Substitutions in an antibody Fv modeled against DsrE

The target is the sulfur reduction protein DsrE from Acholeplasmataceae: MKVLFHIDEISKWSLLSANIKNILKENPSLSVSVVANAEAVDLFATQISLEKNVTYFVCNNALTSRKIDKTKLVSNIEITPSGVYKILLLQEEGYKYIKP

The starting Fv, with VH and VL each numbered sequentially, is: VH: QVQLVQSGAEVKKPGSSVKVSCKASGGSFSSNFVSWVRQAPGQGLEWMGWIHIIAGGANYAQKFQGRVIITADESSNTAYMELNSLKSEDTAVYYCAKEVFIKDSDGKRDYIHGFDIWGQGTMVTVSS VL: DIVLTQTPLSLPVSLGDQASISCRSSQSLLYYNGDNYLHWYLQKPGQSPKLLIYKASNRASGVPDRFSGSGSGTDFTLKISRVEAEDLGVYFCSQDVLRFSATFGAGTKLELK

This is the structural model for those sequences.
Amino acid sequence: MKVLFHIDEISKWSLLSANIKNILKENPSLSVSVVANAEAVDLFATQISLEKNVTYFVCNNALTSRKIDKTKLVSNIEITPSGVYKILLLQEEGYKYIKP
Amino acid sequence: QVQLVQSGAEVKKPGSSVKVSCKASGGSFSSNFVSWVRQAPGQGLEWMGWIHIIAGGANYAQKFQGRVIITADESSNTAYMELNSLKSEDTAVYYCAKEVFIKDSDGKRDYIHGFDIWGQGTMVTVSS
Amino acid sequence: DIVLTQTPLSLPVSLGDQASISCRSSQSLLYYNGDNYLHWYLQKPGQSPKLLIYKASNRASGVPDRFSGSGSGTDFTLKISRVEAEDLGVYFCSQDVLRFSATFGAGTKLELK
Repeated sequence: MKVLFHIDEISKWSLLSANIKNILKENPSLSVSVVANAEAVDLFATQISLEKNVTYFVCNNALTSRKIDKTKLVSNIEITPSGVYKILLLQEEGYKYIKP
Repeated sequence: QVQLVQSGAEVKKPGSSVKVSCKASGGSFSSNFVSWVRQAPGQGLEWMGWIHIIAGGANYAQKFQGRVIITADESSNTAYMELNSLKSEDTAVYYCAKEVFIKDSDGKRDYIHGFDIWGQGTMVTVSS
Repeated sequence: DIVLTQTPLSLPVSLGDQASISCRSSQSLLYYNGDNYLHWYLQKPGQSPKLLIYKASNRASGVPDRFSGSGSGTDFTLKISRVEAEDLGVYFCSQDVLRFSATFGAGTKLELK
């Protein structure tokens, strides 16, 4: 079973992290992905802690429009050209969409 | 209307440390980024680093990497800048400052345009 | 780092004069969106810096229209059409083409002759 979390507001970071922990407690075998766009991409220019075994996609369009230096992004993320399009592609792959 | 209020002036000996506080209020969580900028007497401004007060992540200018520690206390909406191994060259006014976002006409896009909101400054004097 | 060079470093004026301050950048400040991320600040004695002009030519809120900014790429100018006593102080240019990587010019002191 596959789940996709969408974050576009910085203020939702703590809730997102809690939701991921809780859902993995219910089912440890879940495939979990996160797509970040809009203002939430700013978080990834800081030294935030990422959840283990979770794939983080960060929208390049948002990074560019927000003037983020991509060389200063936290490790273990993937840059995707368009966050919205990645959400679409992941849903076509069978991911269930959750926005916290 | 975000306001930035800093701790008072300090006099320090070489080799010691200083920790300056900056309390931010009146902004949304997404606008609570705080930068630290210093100004030596009669000199220009020098950016040191920044932190998101709620998320707690920081980044530093290369010159200060390893000597400066920027932290935040989410419960008090306060950022701190600690500068270690002080030298006389560290004598300066230390400012906290914040970028201002202007939304476009539909309220969607944030435009970032320098530091519009500054703390009052904290004079740190390093002398024997 | 992007270096900003201001000229002149000192600008003696009489009240009512026109004043012009230059800022040159070691790299282009023009971003892909067509904006120049060059800003101007005024610091009066004993005060924190105040933002005057953002993105090369936009006046910040409450800034009189006697202040104007111009330029693109690497060469920028701040003009004051008629200097008033309240305009005296040190003017800084600043860039933040990439966020959280700001640099500042050395400043230009606007002072009475």

All structures here are computed, and the effects on binding are predictions that no experiment has checked.

The first candidate combines VH Ile102→Val, VH Lys108→Asp and VL Ala60→Phe, at positions with no steady target contact. The set is predicted to be neutral, and the starting Fv remains the parent sequence. The new residues also stay clear of DsrE, which probably explains the tolerance, although VL Tyr31 loses its packing against target Thr64.

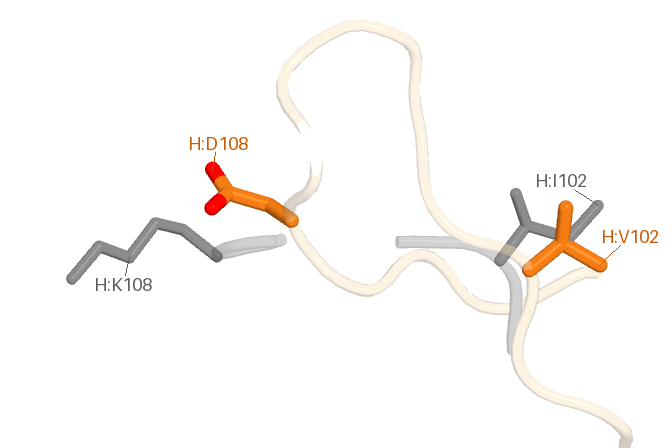
VH Ile102→Val and Lys108→Asp, with old side chains gray and new ones orange; target residues, blue in other close-ups, are too distant to appear. These views use one predicted model apiece and draw its polar contacts as dashes; the text follows the consensus of the predictions, so the two can differ.

VH Ala55→Pro, Gly57→Ala and Asp110→Gln are tried together. VH Ala55 grazes target Leu43, VH Gly57 grazes target Thr46 and Gln47, and VH Asp110 forms a salt bridge with target Arg66 near the like charge of target Glu39. Predicted affinity falls sharply. No reliable binding pose emerges, so a distorted CDR-H2 cannot be distinguished from a lost salt bridge as the cause.

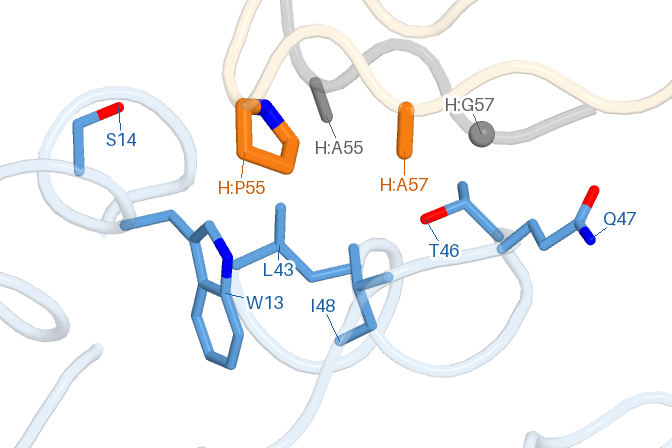
VH Ala55→Pro and Gly57→Ala beside target Trp13, Leu43, Thr46 and Gln47.

The next candidate carries VH Phe29→Asn, VL Asp96→Gln and VL Arg99→Glu. VH Phe29 has no steady contact, whereas VL Asp96 and Arg99 form salt bridges with target Lys67 and Asp42, respectively. The combination is predicted to be severely damaging. The complex cannot be modeled confidently, plausibly because both ion pairs are removed and an acid would now face target Asp42.

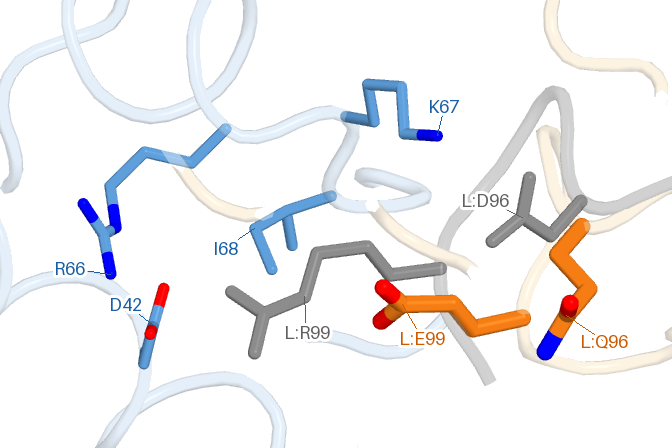
VL Asp96→Gln and Arg99→Glu overlaid on the parent pose, with target Asp42, Arg66 and Lys67.

VH His52→Glu replaces a ring that rests against target Ile10. This substitution alone is expected to reduce affinity greatly. It leaves no dependable pose, perhaps because a carboxylate is poorly suited to a hydrophobic patch bordered by target Asp42.

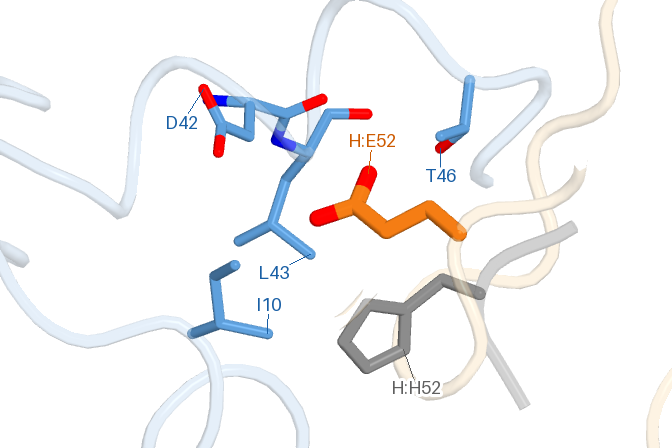
VH His52→Glu overlaid on the parent pose, with target Ile10, Asp42, Leu43 and Thr46.

VH Asn59→Gly, VH Asp110→Ala and VL Tyr37→His alter, respectively, a hydrogen bond to the backbone of target Ala45, the salt bridge to target Arg66 and packing against target Lys67. Together they are predicted to be strongly deleterious. The binding mode becomes uncertain, and no single substitution can be blamed.

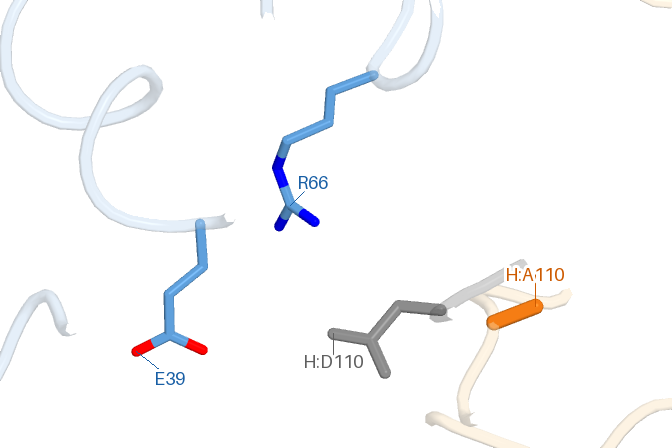
VH Asp110→Ala overlaid on the parent pose, with target Glu39 and Arg66.

Another candidate joins VH Ser30→Tyr with VL Tyr37→Glu and Asp96→Val. The serine brushes target Ile10 and Glu39, and both VL residues hold target Lys67. Predicted affinity drops steeply, with no credible pose. A new acid at VL 37 apparently cannot replace the ring and aspartate around the lysine, though the VH substitution may contribute.

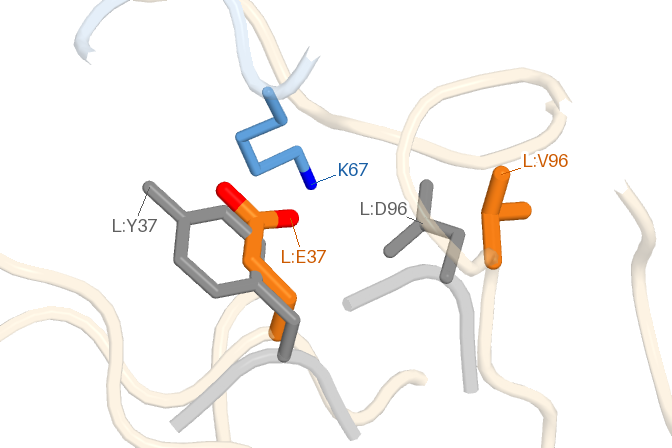
VL Tyr37→Glu and Asp96→Val overlaid on the parent pose, with target Lys67.

VL Asp96→Gly changes only the residue that engages target Lys67 through both a salt bridge and a main-chain hydrogen bond. It is predicted to be highly damaging, and the Fv can no longer be placed reliably. Loss of the charge is a likely cause, possibly compounded by a more flexible CDR-L3.

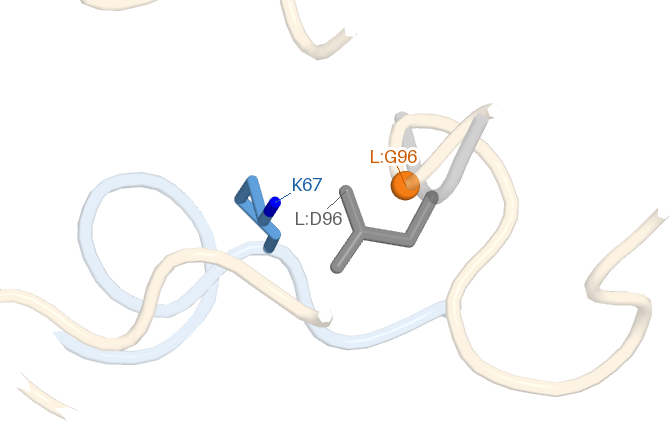
VL Asp96→Gly overlaid on the parent pose, with target Lys67.

VH Asp110→Leu removes the charge lying near target Arg66 and Glu39. Predicted affinity is essentially unchanged, and the substitution is not retained. The leucine finds no steady partner, while VH Ile54 gains packing against target Ser11. Relief of repulsion may offset the lost salt bridge, which suggests that the earlier losses involving VH 110 owe more to the accompanying substitutions.

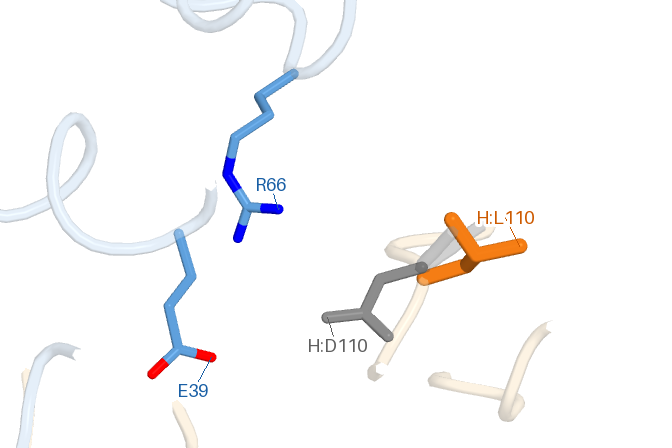
VH Asp110→Leu beside target Glu39 and Arg66.

VL Tyr37→Ile exchanges the ring against target Lys67 for a branched aliphatic group. A large fall in predicted affinity follows, with no trustworthy pose. Hydrophobicity alone seems insufficient, perhaps because a flat aromatic face better accommodates the lysine's long chain and positive charge.

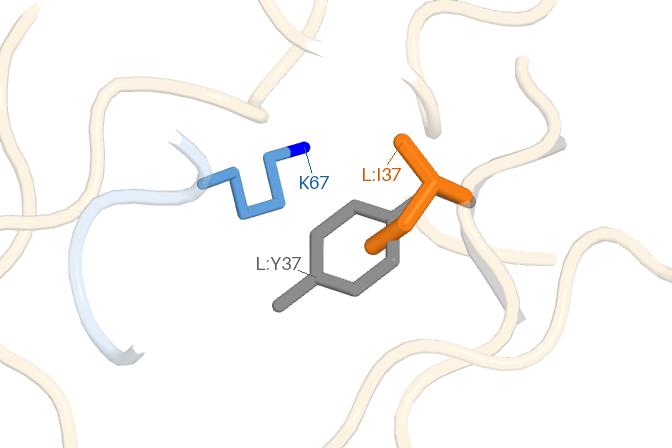
VL Tyr37→Ile overlaid on the parent pose, with target Lys67.

VH Phe29→Trp, at a position without steady contact, accompanies VL Tyr37→Val and Val97→Asp. VL Tyr37 supports target Lys67, which VL Val97 only skims. The candidate is expected to reduce affinity severely. Its pose is unresolved, and loss of the tyrosine ring could suffice to explain this, given the isoleucine result.

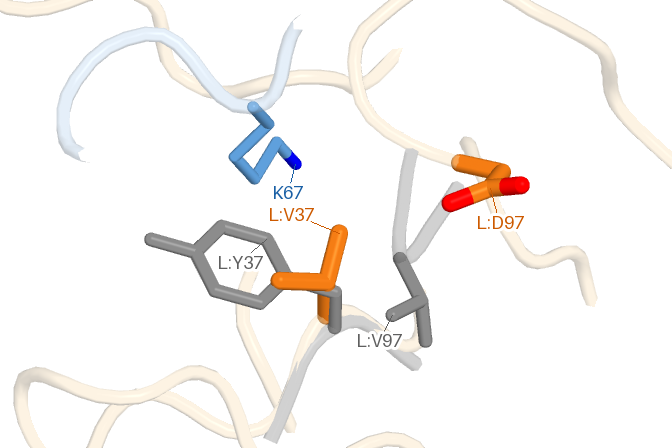
VL Tyr37→Val and Val97→Asp overlaid on the parent pose, with target Lys67.

VH His52→Ile, Ile54→Val and Val100→Phe come next. Of the original residues, only the histidine has a steady contact, with target Ile10. Predicted affinity rises markedly, and this candidate becomes the parent sequence. VH Ile52 nestles against target Asp42, Leu43 and Thr46, VH Val54 lightly meets target Ile10, Ser11 and Ser14, and VH Phe100 has no stable partner. A nonpolar fit at VH 52 would agree with the glutamate result, but its contribution is not isolated.

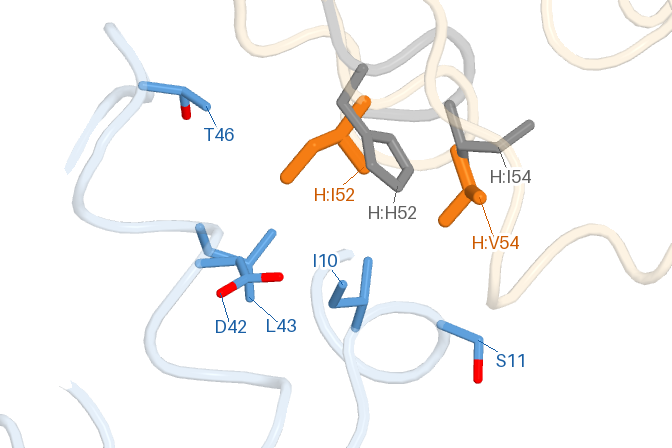
VH His52→Ile and Ile54→Val among target Ile10, Ser11, Asp42, Leu43 and Thr46.

On this background, VH Ile112→Lys is combined with VL Tyr37→Lys and Arg99→Ser. All three original residues touch target Lys67, the isoleucine only faintly, and the arginine also pairs with target Asp42. The set is predicted to be deleterious. Neither new lysine makes a steady contact, and VL Ser99 hydrogen-bonds to the backbone of target Arg66. Losing the ring and salt bridge while adding cations near a target lysine probably outweighs the hydrogen bonds gained.

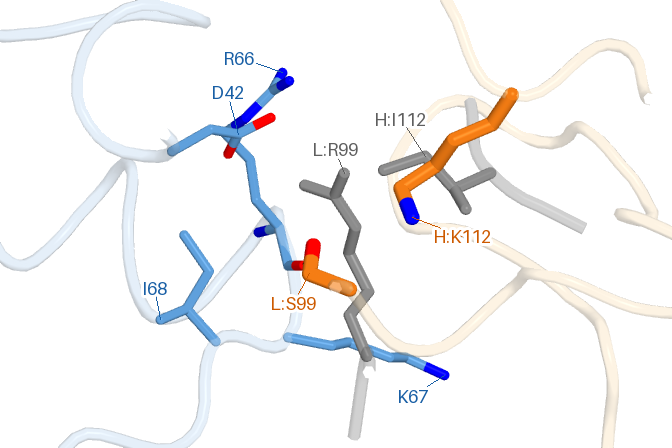
VL Arg99→Ser and VH Ile112→Lys beside target Asp42, Arg66, Lys67 and Ile68.

VL Asp96→Ser alters a residue that, in the current parent sequence, holds target Lys67 through a main-chain hydrogen bond. Predicted affinity falls. The serine scarcely reaches the lysine, and VH Ile52 shifts from target Asp42 and Thr46 toward target Ile10. As with glycine, a small neutral residue seems less able to keep the lysine in place.

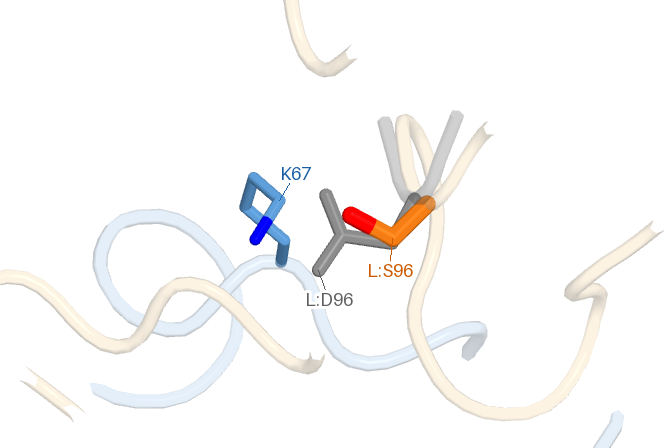
VL Asp96→Ser beside target Lys67.

VL Ser101→Thr adds a methyl group to a residue hydrogen-bonded to target Lys72. It is predicted to be tolerated, without gain, and is not adopted. The threonine loses that bond and only grazes target Asp69, suggesting that the bond contributes little.

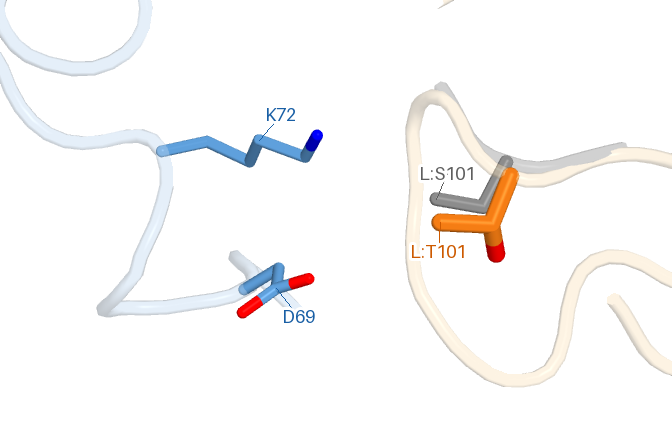
VL Ser101→Thr beside target Asp69 and Lys72.

VH Ala58→Ser is tested with VL Leu98→Arg and Ser101→Trp. The alanine shares a backbone hydrogen bond with target Gln47, the leucine lies against target Lys67 and Asp69, and VL Ser101 bonds to target Lys72. This combination is expected to reduce affinity. VH Ser58 keeps the backbone bond, VL Arg98 forms a salt bridge with target Asp69, and VL Trp101 leans on target Lys72. These contacts do not readily explain the decline, although VH Ile52 loses its packing against target Asp42.

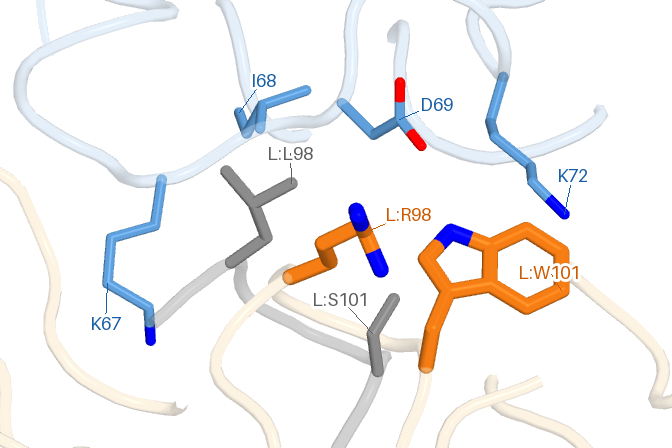
VL Leu98→Arg and Ser101→Trp beside target Lys67, Ile68, Asp69 and Lys72.

VH Phe33→Ile replaces a ring that touches target Ile10 and Asp42 in the starting Fv but has no steady contact in the parent sequence. The substitution is predicted to be beneficial and is carried forward. VH Ile33 packs against target Ile10, and VH His113 gains contact with target Lys67. The smaller, branched side chain probably fits better beside the altered CDR-H2.

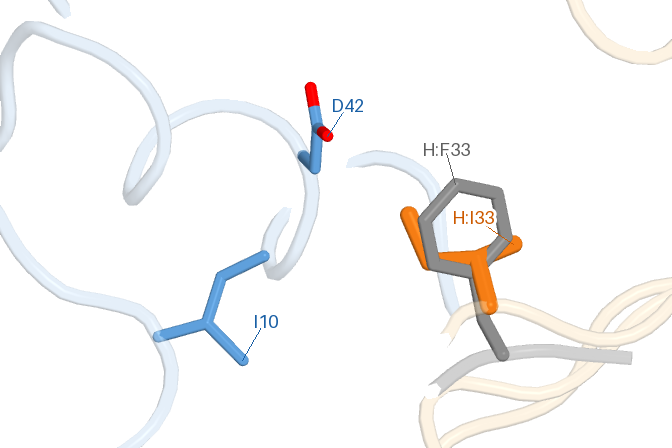
VH Phe33→Ile beside target Ile10 and Asp42.

VH Lys108→Asp and Asp110→Leu are combined with VL Leu98→Asn. Neither VH residue has a steady contact in the parent sequence, while VL Leu98 rests on target Asp69. The candidate is expected to enhance affinity, and all three substitutions are kept. VH Asp108 now meets target Ala38, VH Leu110 lies against target Ser65 and Arg66, and VL Asn98 only brushes target Lys67. VH Asp104 also gains a salt bridge with target Arg66, VH Tyr111 reaches target Ile10, and VL Arg99 is no longer close to the like charge of target Arg66. CDR-H3 appears to settle onto DsrE. Both VH substitutions occur in earlier neutral candidates, so the gain may depend on their pairing, the new background or the VL substitution.

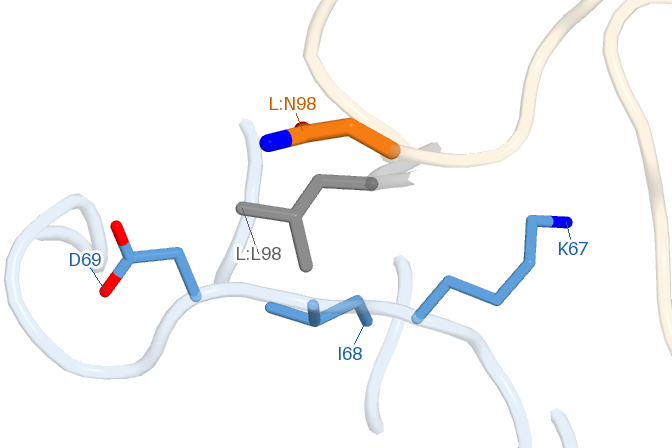
VL Leu98→Asn beside target Lys67, Ile68 and Asp69.

This candidate is the best overall, with predicted affinity far above that of the starting Fv. It carries VH Phe33→Ile, His52→Ile, Ile54→Val, Val100→Phe, Lys108→Asp and Asp110→Leu, together with VL Leu98→Asn.

Its sequence is: VH: QVQLVQSGAEVKKPGSSVKVSCKASGGSFSSNIVSWVRQAPGQGLEWMGWIIIVAGGANYAQKFQGRVIITADESSNTAYMELNSLKSEDTAVYYCAKEFFIKDSDGDRLYIHGFDIWGQGTMVTVSS VL: DIVLTQTPLSLPVSLGDQASISCRSSQSLLYYNGDNYLHWYLQKPGQSPKLLIYKASNRASGVPDRFSGSGSGTDFTLKISRVEAEDLGVYFCSQDVNRFSATFGAGTKLELK

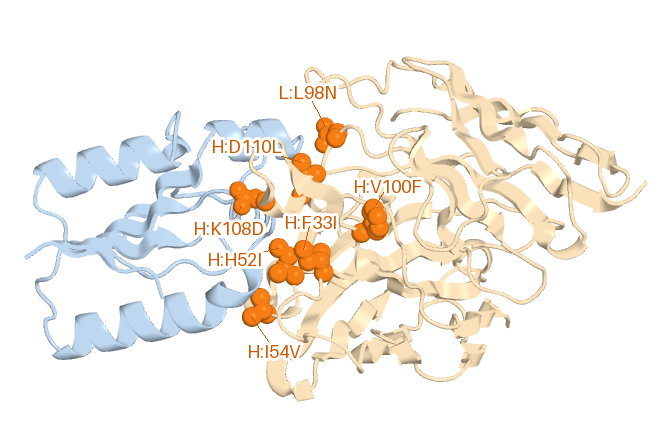
The final complex, with DsrE pale blue, the Fv pale orange and side chains that differ from the start as orange spheres.

Against DsrE, the predictions favor branched nonpolar side chains at VH 33 and 52, covering target Ile10, Leu43 and Thr46. They also favor an aromatic ring at VL 37 and an aspartate at VL 96 around target Lys67. Arginine at VL 99, paired with target Asp42, and a CDR-H3 that offers target Arg66 an acid at VH 104 and nonpolar packing at VH 110 appear useful too, though that evidence comes from combined substitutions. The predictions disfavor an acid at VH 52 and removal of either VL Tyr37 or VL Asp96, and they give no support to enlarging VL 98 and 101 simply to add contacts.